Scientist: The target is the major tropism determinant N-terminal domain-containing protein from a marine sediment metagenome, with this sequence: MKTISIRTGGTREGYKELAAGSGISIVENPTDVTISATGGGGGADIKSGNVSIVDGGNSAVTFATAFATTPNAVACFSDNKAAVDVIEIGGISTTGFTIYIKKGHGGQPHTHSVDWIATNAGDP

The starting nanobody, numbered sequentially along its chain, is: QVQLQESGGGLVQAGGSLRLSCAASGNTGSLDFMGWYRQAPGKEREFVAGIVNGNLQYADSVKGRFTISRDNAKNTVYLQMNSLKPEDTAVYYCAAGDGSTDQWYWGQGTQVTVSS

In silico complex, binder last:
């Protein structure tokens, strides 16, 4: 049984049971009570990473832990190589997405470093 | 400098198989890419398959039919081409990319012809 004392204006007004809200853990120990935040913001999450992709190629990104809901994702080159190659993304799901590099012209190919971010914490 | 030696091209009937090989020699320690591009008549050179920092990548048109592999002891990559179609007809070029210098190296090309 976990209770707290209630005071108003310096006078005790009784006891209330201590109840855990969402994202809170309450553990009664022999001599105290531990109150902790549990992980996770109710399904909101952000994941990020880096992949190397050759011109004309693609890479599947598989999330180590799936999102609870389908995320949005963006990707960008993280190197300073030929200016006209284009990143496309598709196949976004709770488990991953695919990054494609399309060549812009017939010059020498490159291996690009690509950073990505995915999140289901959208701004309404 | 890096030199690439290709082998294994030829003429094959549709549905058949070929295996291409590409051996790299010279200053290979900073290569971050080895793989194949191909060029059909009247078309631009296009990516086929490669190993990018140890990860395998394939063009969508060849996924499930082609398999790339590497023998690290020999600095050699192989392209196993199965279920070949006439549209796979092209000159196949081995390519290597140096991650430290952004220099790219090419083999001489080997003709693959797929007849119906």
């Amino acid at each position: 049984m976990k209770t707290i004392s209630i005071r108003t204006g310096g006078t005790r007004e009784g006891y209330k049971e201590l109840a855990a809200g969402s994202g809170i853990s309450i553990v009664e120990n022999p001599t105290d009570v531990t109150i902790s935040a549990t992980g996770g913001g109710g399904g909101a999450d952000i994941k990020s990473g880096n992949v190397s992709i050759v011109d004309g190629g693609n890479s599947a990104v598989t999330f180590a832990t799936a999102f609870a809901t389908t995320p949005n994702a963006v990707a960008c080159f993280s190197d300073n190589k030929a200016a006209v190659d284009v990143i496309e993304i598709g196949g976004i799901s709770t488990t991953g997405f695919t990054i494609y590099i399309k060549k812009g012209h017939g010059g020498q190919p490159h291996t690009h470093s690509v950073d990505w971010i995915a999140t289901n914490a959208g701004d309404p | 400098q890096v030199q690439l030696q290709e082998s294994g091209g030829g003429l094959v009937q549709a549905g058949g198989s070929l295996r291409l090989s590409c051996a790299a020699s010279g200053n290979t320690g900073s290569l971050d890419f080895m793989g194949w591009y191909r060029q059909a008549p009247g078309k631009e050179r296009e990516f086929v398959a490669g190993i990018v920092n140890g990860n395998l990548q394939y063009a969508d048109s060849v996924k499930g039919r082609f398999t790339i592999s590497r023998d690290n002891a020999k600095n050699t990559v192989y392209l196993q081409m199965n279920s070949l179609k006439p549209e796979d007809t092209a000159v196949y070029y081995c390519a290597a990319g140096d991650g430290s210098t952004d220099q790219w190296y090419w083999g001489q090309g080997t003709q693959v012809t797929v007849s119906s």

Colleague: All structures and binding effects here are computed predictions rather than measurements.

Scientist: In the first trial, does p.Asp32Ser + p.Phe33Tyr in CDR1 loosen the binder's hold?

Colleague: Yes, the predicted hold weakens. Binder Asp32 rests against target Thr111, and serine loses that contact, while tyrosine still meets target Val54 as phenylalanine does. Either mutation could be responsible. The starting sequence remains the working design.

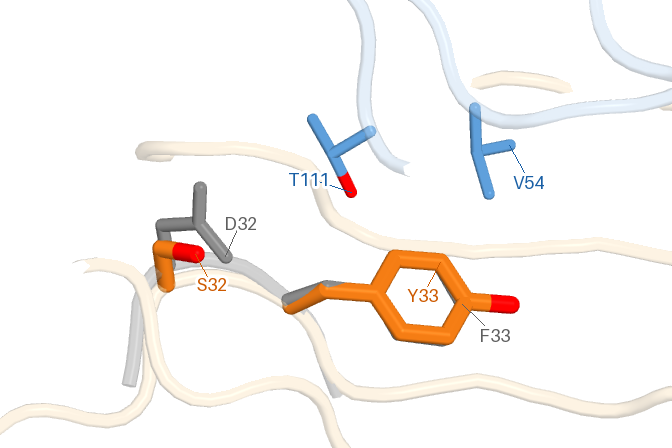
The p.Asp32Ser + p.Phe33Tyr sites beside target Val54 and Thr111, with old side chains gray, new ones orange and target residues blue. Each close-up shows one of several predicted models, with close polar atoms joined by dashes; the description keeps to bonds found in a majority of the models.

Scientist: Does p.Phe33Val alone reduce affinity?

Colleague: Yes, predicted affinity falls sharply, and no reliable pose emerges. Valine is hydrophobic too, but probably too short to replace the ring against target Val54.

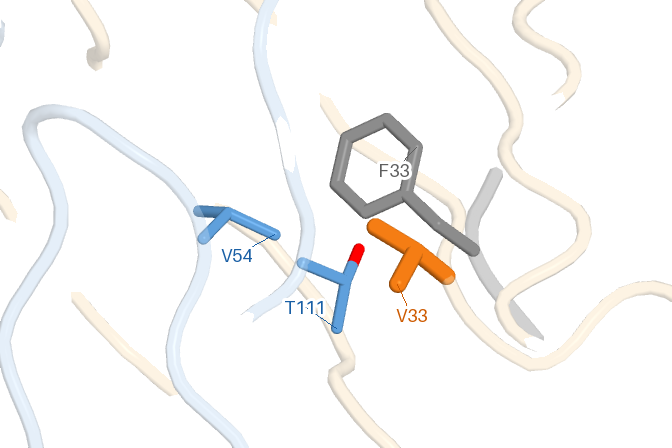
The p.Phe33Val site with target Val54 and Thr111.

Scientist: Would p.Val52Leu + p.Asn55Phe + p.Tyr58Gly in CDR2 be worth keeping?

Colleague: No, predicted binding declines. Leucine keeps valine's contact with target Ser52 and trades Val54 for Ile53 and Thr111. Phe55, like the asparagine before it, finds no steady partner, leaving a hydrophobic ring unused. Gly58 retains the backbone hydrogen bond to target Asn58, but binder Lys63 loses its bond to that residue.

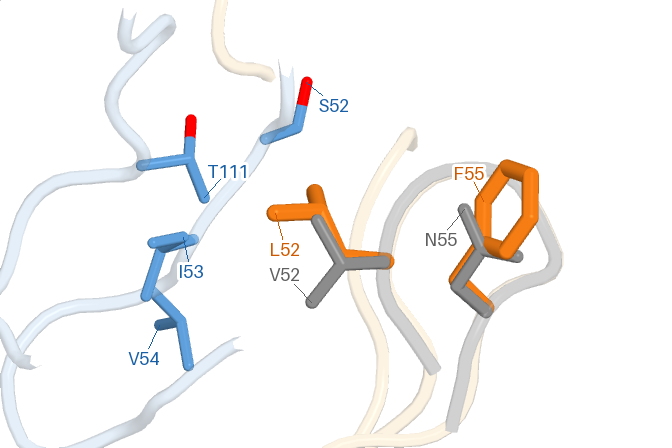
The p.Val52Leu and p.Asn55Phe sites with target Ser52, Ile53, Val54 and Thr111.

Scientist: How would you characterise p.Gln57Asn + p.Gly97His, in CDR2 and CDR3?

Colleague: Predicted binding is about unchanged, so neither is adopted. The shorter amide keeps the hydrogen bonds to the backbone of target Ser52 and Val54 and adds packing against Val54, while His97 only grazes target Thr111. Losses elsewhere, including binder Asp102's salt bridge to target Lys81, may offset the gains.

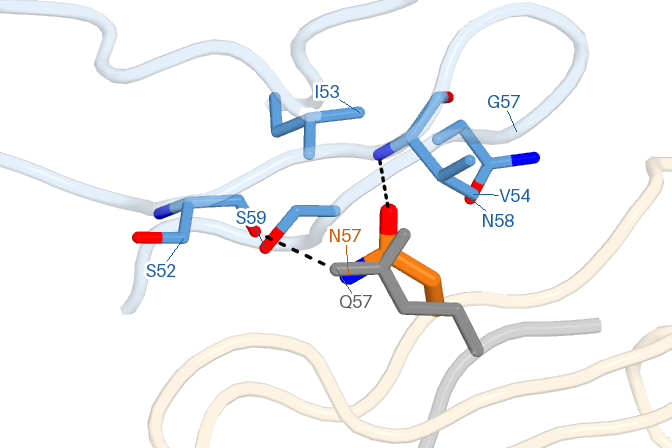
The p.Gln57Asn site with target Ser52, Ile53 and Val54.

Scientist: True or false: with p.Asp102Asn + p.Trp104Leu in CDR3, the binder falls behind the working design.

Colleague: True, it is predicted to bind far less well, with no dependable pose. Asparagine removes the charge that pairs with target Lys81. Leucine replaces a broad ring that lies against target Val54, Gln108, Pro109 and His110. Both losses could matter.

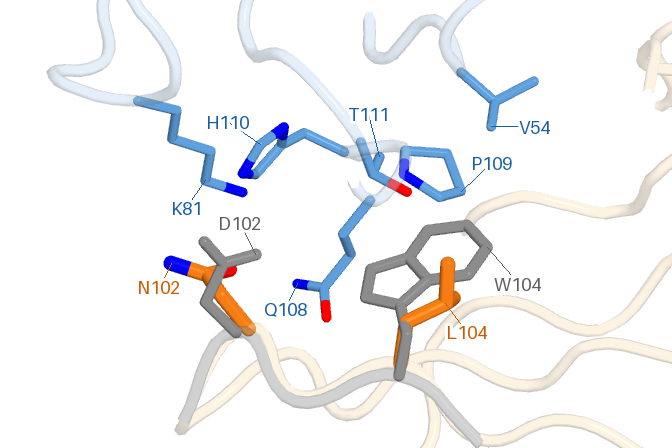
The p.Asp102Asn + p.Trp104Leu variant laid onto the earlier pose, with target Lys81, Val54 and Gln108 to Thr111.

Scientist: Does p.Trp104Thr by itself weaken the hold?

Colleague: Yes, the modelled hold is much weaker, and the binder has no clear placement. This isolates the tryptophan. A small polar side chain presumably cannot cover the surface around target Pro109.

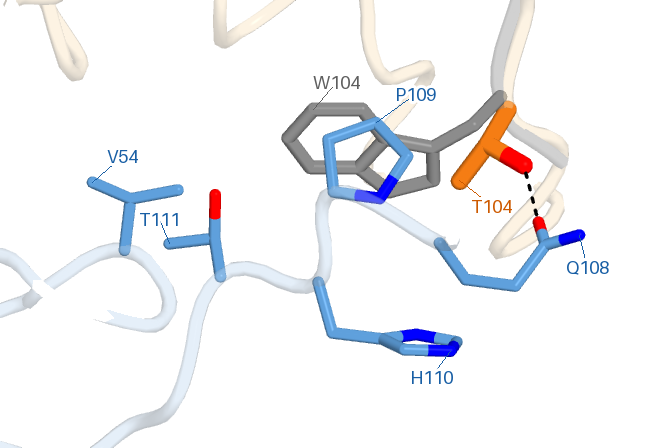
The p.Trp104Thr site with target Val54 and Gln108 to Thr111.

Scientist: Does p.Val52Met + p.Asp102Glu + p.Trp104Glu lower affinity?

Colleague: Yes, computed affinity drops steeply, without a trustworthy pose. Glu102 preserves the negative charge and Met52 stays hydrophobic, but Glu104 puts a charge where the ring packs. Losing tryptophan could be enough, so this says little about the other mutations.

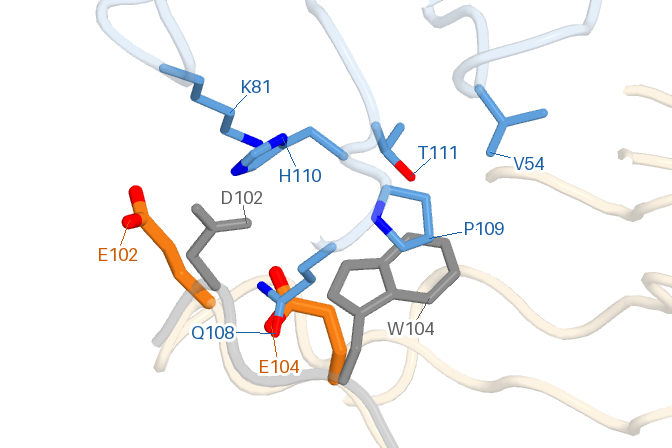
The p.Asp102Glu and p.Trp104Glu sites laid onto the earlier pose, with target Lys81, Val54 and Pro109.

Scientist: Is p.Asp32Lys + p.Phe33Met + p.Asp102Arg worth adopting?

Colleague: No, predicted binding is far poorer, and the pose is unresolved. Arginine brings a positive charge to the position facing target Lys81, which may repel it. But binder position 32 also reverses charge and 33 loses its ring, so the cause is uncertain.

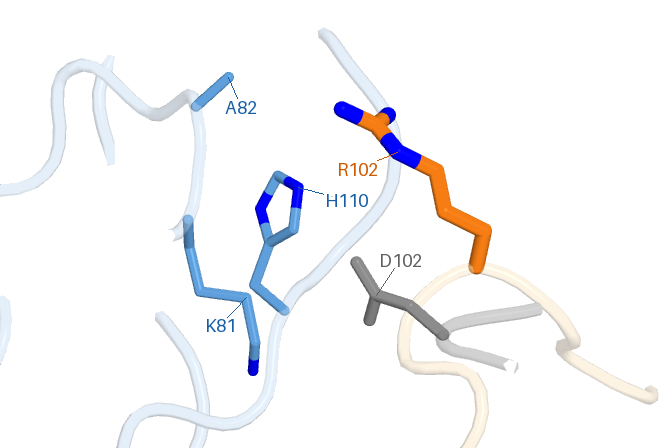
The p.Asp102Arg site with target Lys81, Ala82 and His110.

Scientist: What is the outcome of p.Asp102Tyr + p.Trp104Asn?

Colleague: Impaired predicted binding, in a different pose. Tyr102 lies along target Lys103 to Gly106 instead of pairing with Lys81. Asn104 still touches target Pro109 and hydrogen bonds to Asp55 and Lys103. These new contacts apparently do not make up for the original ones.

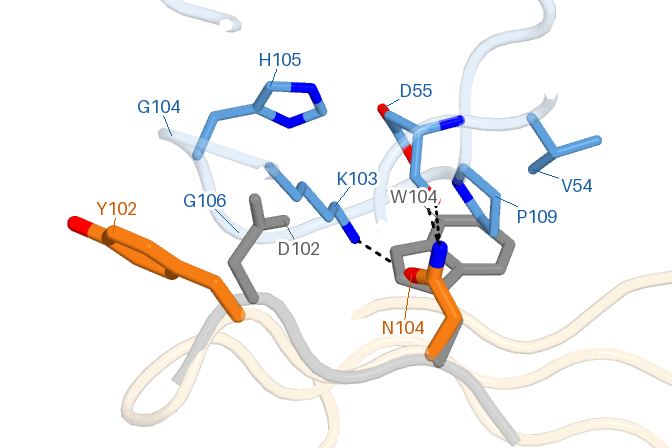
The p.Asp102Tyr + p.Trp104Asn sites, with the old binder laid onto the new pose, near target Asp55, Lys103 to Gly106 and Pro109.

Scientist: True or false: p.Phe33Tyr + p.Gln57Pro + p.Tyr58Pro binds less well than the working design.

Colleague: True, by a wide predicted margin, and no convincing pose appears. Proline at binder 57 removes the amide that bonds to the target's backbone. At 58 it removes the backbone NH, where the main chain meets target Asn58. Both may also distort the chain, though Tyr33 could contribute.

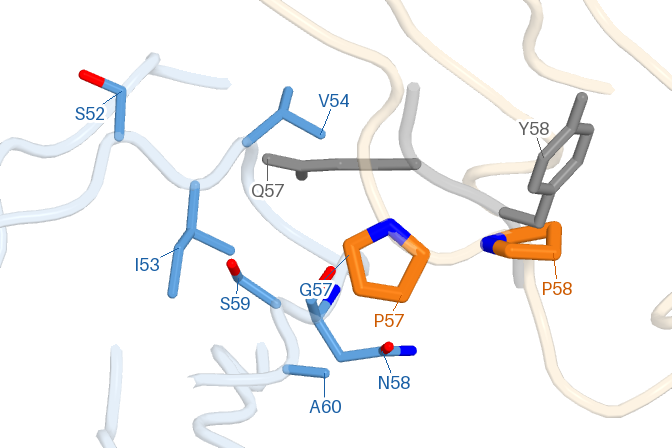
The p.Gln57Pro and p.Tyr58Pro sites laid onto the earlier pose, with target Ser52, Ile53, Val54 and Asn58.

Scientist: Does p.Asn53Asp in CDR2 reduce the hold?

Colleague: No, the predicted hold is about the same. Aspartate has a similar shape and also hydrogen bonds to target Ser52. A new bond from binder Glu44 to target His105 brings no clear benefit, and Asn53 stays.

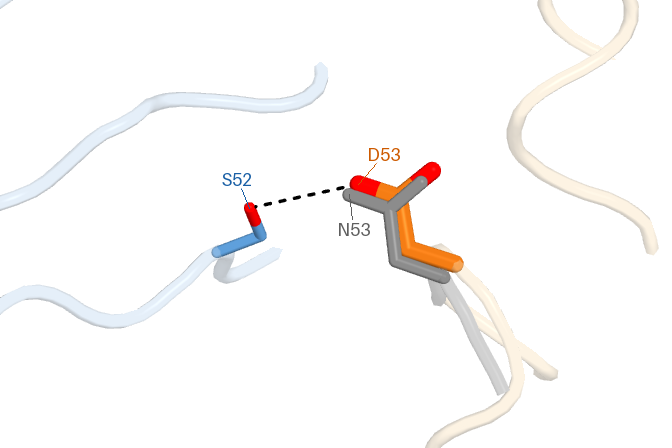
The p.Asn53Asp site with target Ser52.

Scientist: Does p.Phe33Leu + p.Trp104His cost affinity?

Colleague: Yes, expected affinity is lower, and the pose is uncertain. Leucine keeps hydrophobicity and histidine keeps a ring, but both are smaller than the residues they replace, which probably leaves target Val54 and Pro109 less well covered.

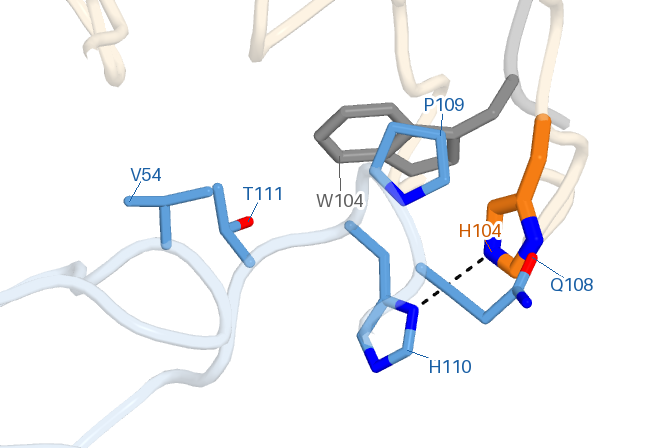
The p.Trp104His site with target Val54 and Gln108 to Thr111.

Scientist: Would p.Val52His + p.Tyr58His + p.Trp104Lys be worth carrying forward?

Colleague: No, modelled binding declines severely, with no settled pose. His52 brings a polar ring beside target Val54, and flexible, charged lysine is a poor substitute for tryptophan's flat surface. That loss may mask whatever the histidines do.

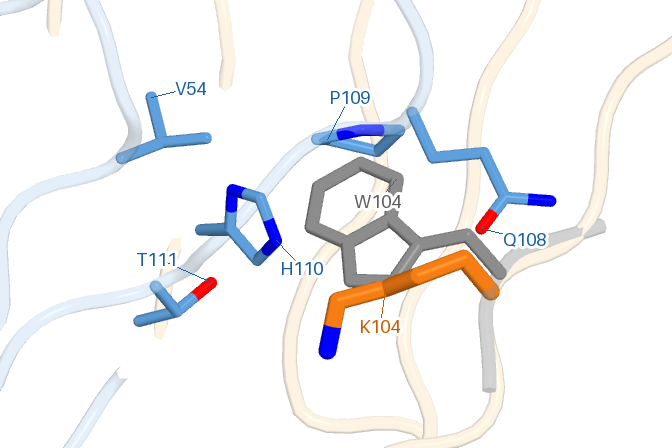
The p.Trp104Lys site with target Val54 and Gln108 to Thr111.

Scientist: How does p.Gln57Asn + p.Tyr58Gly fare?

Colleague: Predicted binding improves, and this becomes the working design. Asn57 keeps the bonds to the backbone of target Ser52 and Val54 while packing against both Ile53 and Val54. Gly58 adds a backbone-to-backbone hydrogen bond with target Asn58, although binder Lys63 loses its bond there. A shorter amide beside a flexible glycine may let the chains fit more closely. Neither mutation is tested alone.

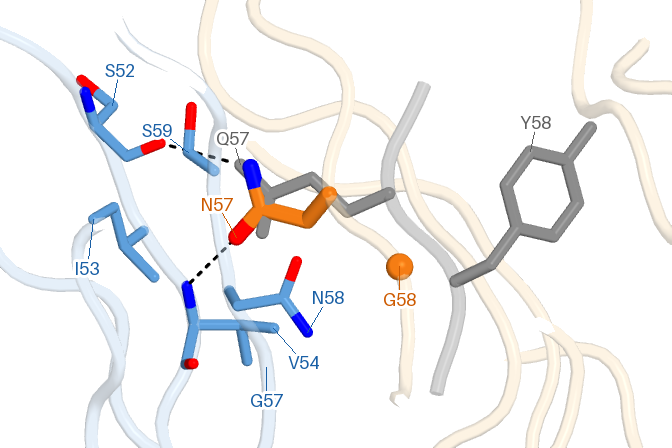
The p.Gln57Asn + p.Tyr58Gly sites with target Ser52, Ile53, Val54 and Asn58.

Scientist: True or false: adding p.Val52Leu + p.Asn55Phe + p.Ala59Val leaves the binder behind this working design.

Colleague: False, it is predicted to bind better, and all three are carried forward. Leu52 touches target Ser52, Ile53 and Thr111, as valine now does. Phe55 gives up asparagine's hydrogen bonds to target Ser52 and Ser59 but lies along the strand at Asn50, Val51 and Ser52. Val59 only brushes the target. Binder Leu56 gains a backbone bond to target Ser59, and binder Asp60 bonds to target Tyr100. The same ring finds no partner in the third trial, so Asn57 or Val59 may help position it.

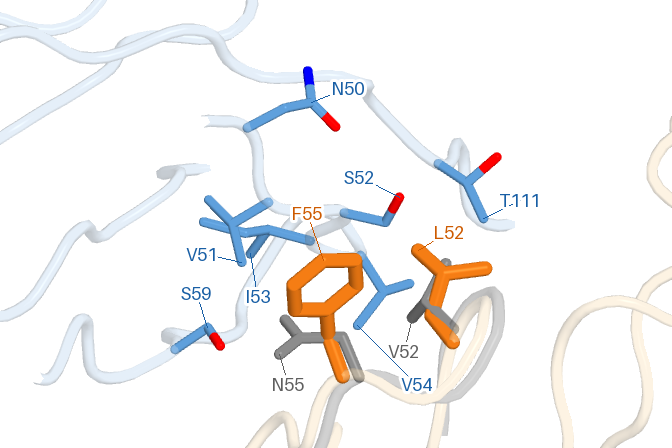
The p.Val52Leu and p.Asn55Phe sites with target Asn50 to Val54, Ser59 and Thr111.

Scientist: Does p.Leu52Val + p.Asn57Gln, restoring those starting residues, loosen the hold?

Colleague: Yes, the predicted hold is greatly reduced. Val52 loses target Ile53 and Thr111 and shifts to Val54. Gln57 keeps its bonds to the target backbone but packs against Asn58 instead of Val54. Binder Phe55 comes away from target Val51 and Ser52, and Leu56 loses its bond to Ser59, suggesting that these CDR2 residues work as a unit.

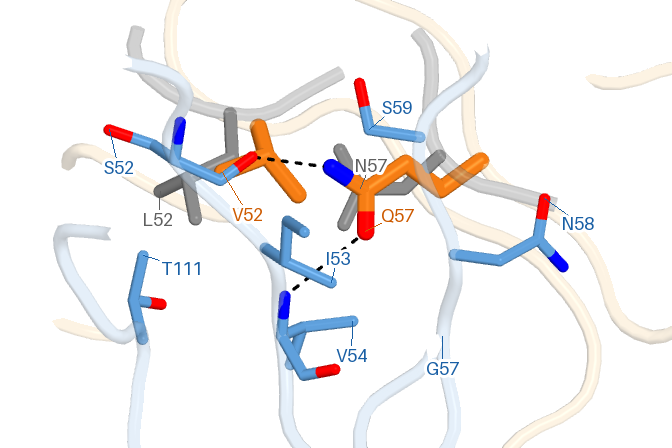
The p.Leu52Val + p.Asn57Gln sites with target Ser52, Ile53, Val54, Asn58 and Thr111.

Scientist: Does p.Leu52Gly + p.Phe55Leu + p.Asp102Met reduce affinity?

Colleague: Yes, predicted affinity falls a long way, leaving no credible pose. Glycine removes the side chain reaching target Ile53 and Thr111, and leucine replaces the ring along Val51. Binder Asp102 hardly touches target Lys81 in the working design, so lost CDR2 packing is the likelier cause.

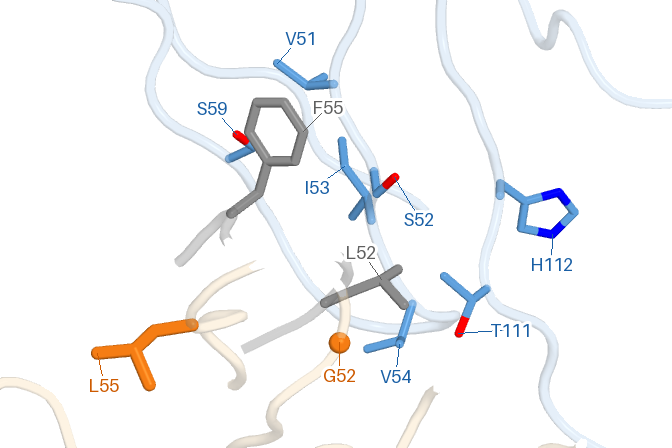
The p.Leu52Gly and p.Phe55Leu sites with target Val51, Ser52, Ile53 and Thr111.

Scientist: Would p.Gly97His on its own be worth keeping?

Colleague: Yes, predicted binding improves, and it is kept. Glycine makes no steady contact, whereas histidine packs against target Thr111. It only grazes that residue in the fourth trial, so the remodelled CDR2 may seat the binder where the ring can reach.

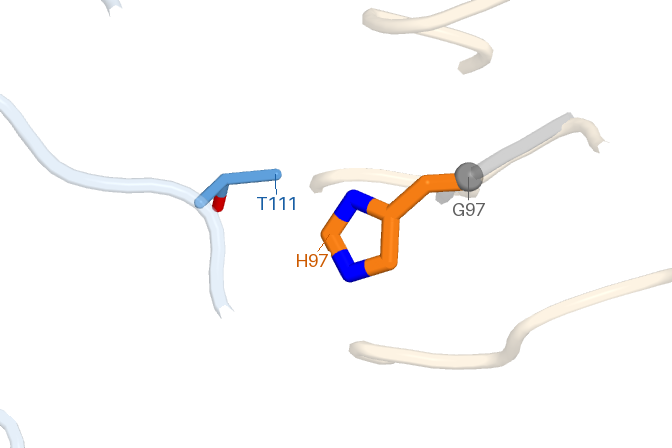
The p.Gly97His site with target Thr111.

Scientist: Which design is best overall?

Colleague: The one carrying p.Val52Leu + p.Asn55Phe + p.Gln57Asn + p.Tyr58Gly + p.Ala59Val + p.Gly97His. It is predicted to bind far better than the start, with a confidently modelled interface. Its sequence is: QVQLQESGGGLVQAGGSLRLSCAASGNTGSLDFMGWYRQAPGKEREFVAGILNGFLNGVDSVKGRFTISRDNAKNTVYLQMNSLKPEDTAVYYCAAHDGSTDQWYWGQGTQVTVSS

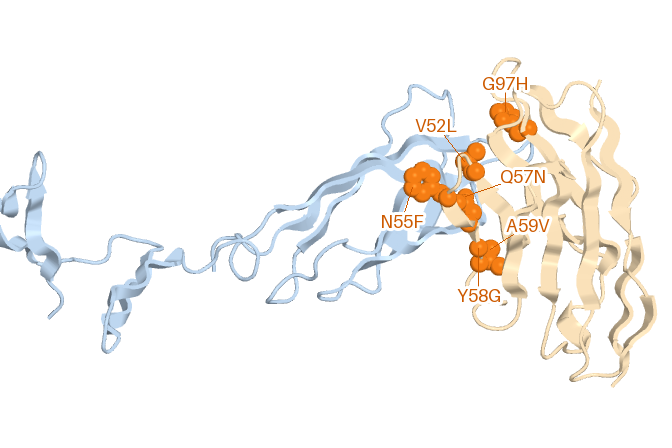
The whole final complex, with the target pale blue, the binder pale orange and side chains that differ from the start as orange spheres.

Scientist: What does this target want from a binder?

Colleague: The predictions favor a close CDR2 fit along the target's strand from Val51 to Val54 and on to Asn58 and Ser59. That means hydrophobic Leu52 and aromatic Phe55 for packing, a short amide at 57 to bond with the target backbone, and glycine at 58 for main-chain pairing, best taken together. Binder 53 accepts asparagine or aspartate against target Ser52 in the starting design.

They also favor rings around that core: binder Phe33 and Phe47 on target Val54, His97 on Thr111, and Trp104, Tyr37 and Trp106 around Pro109. Binder Asp60 bonds to target Asn58 and Tyr100, while the early salt bridge to Lys81 appears dispensable. The predictions argue against shrinking Phe33, replacing Trp104, putting prolines at 57 and 58, or undoing Leu52 and Asn57 together once Phe55 is in place.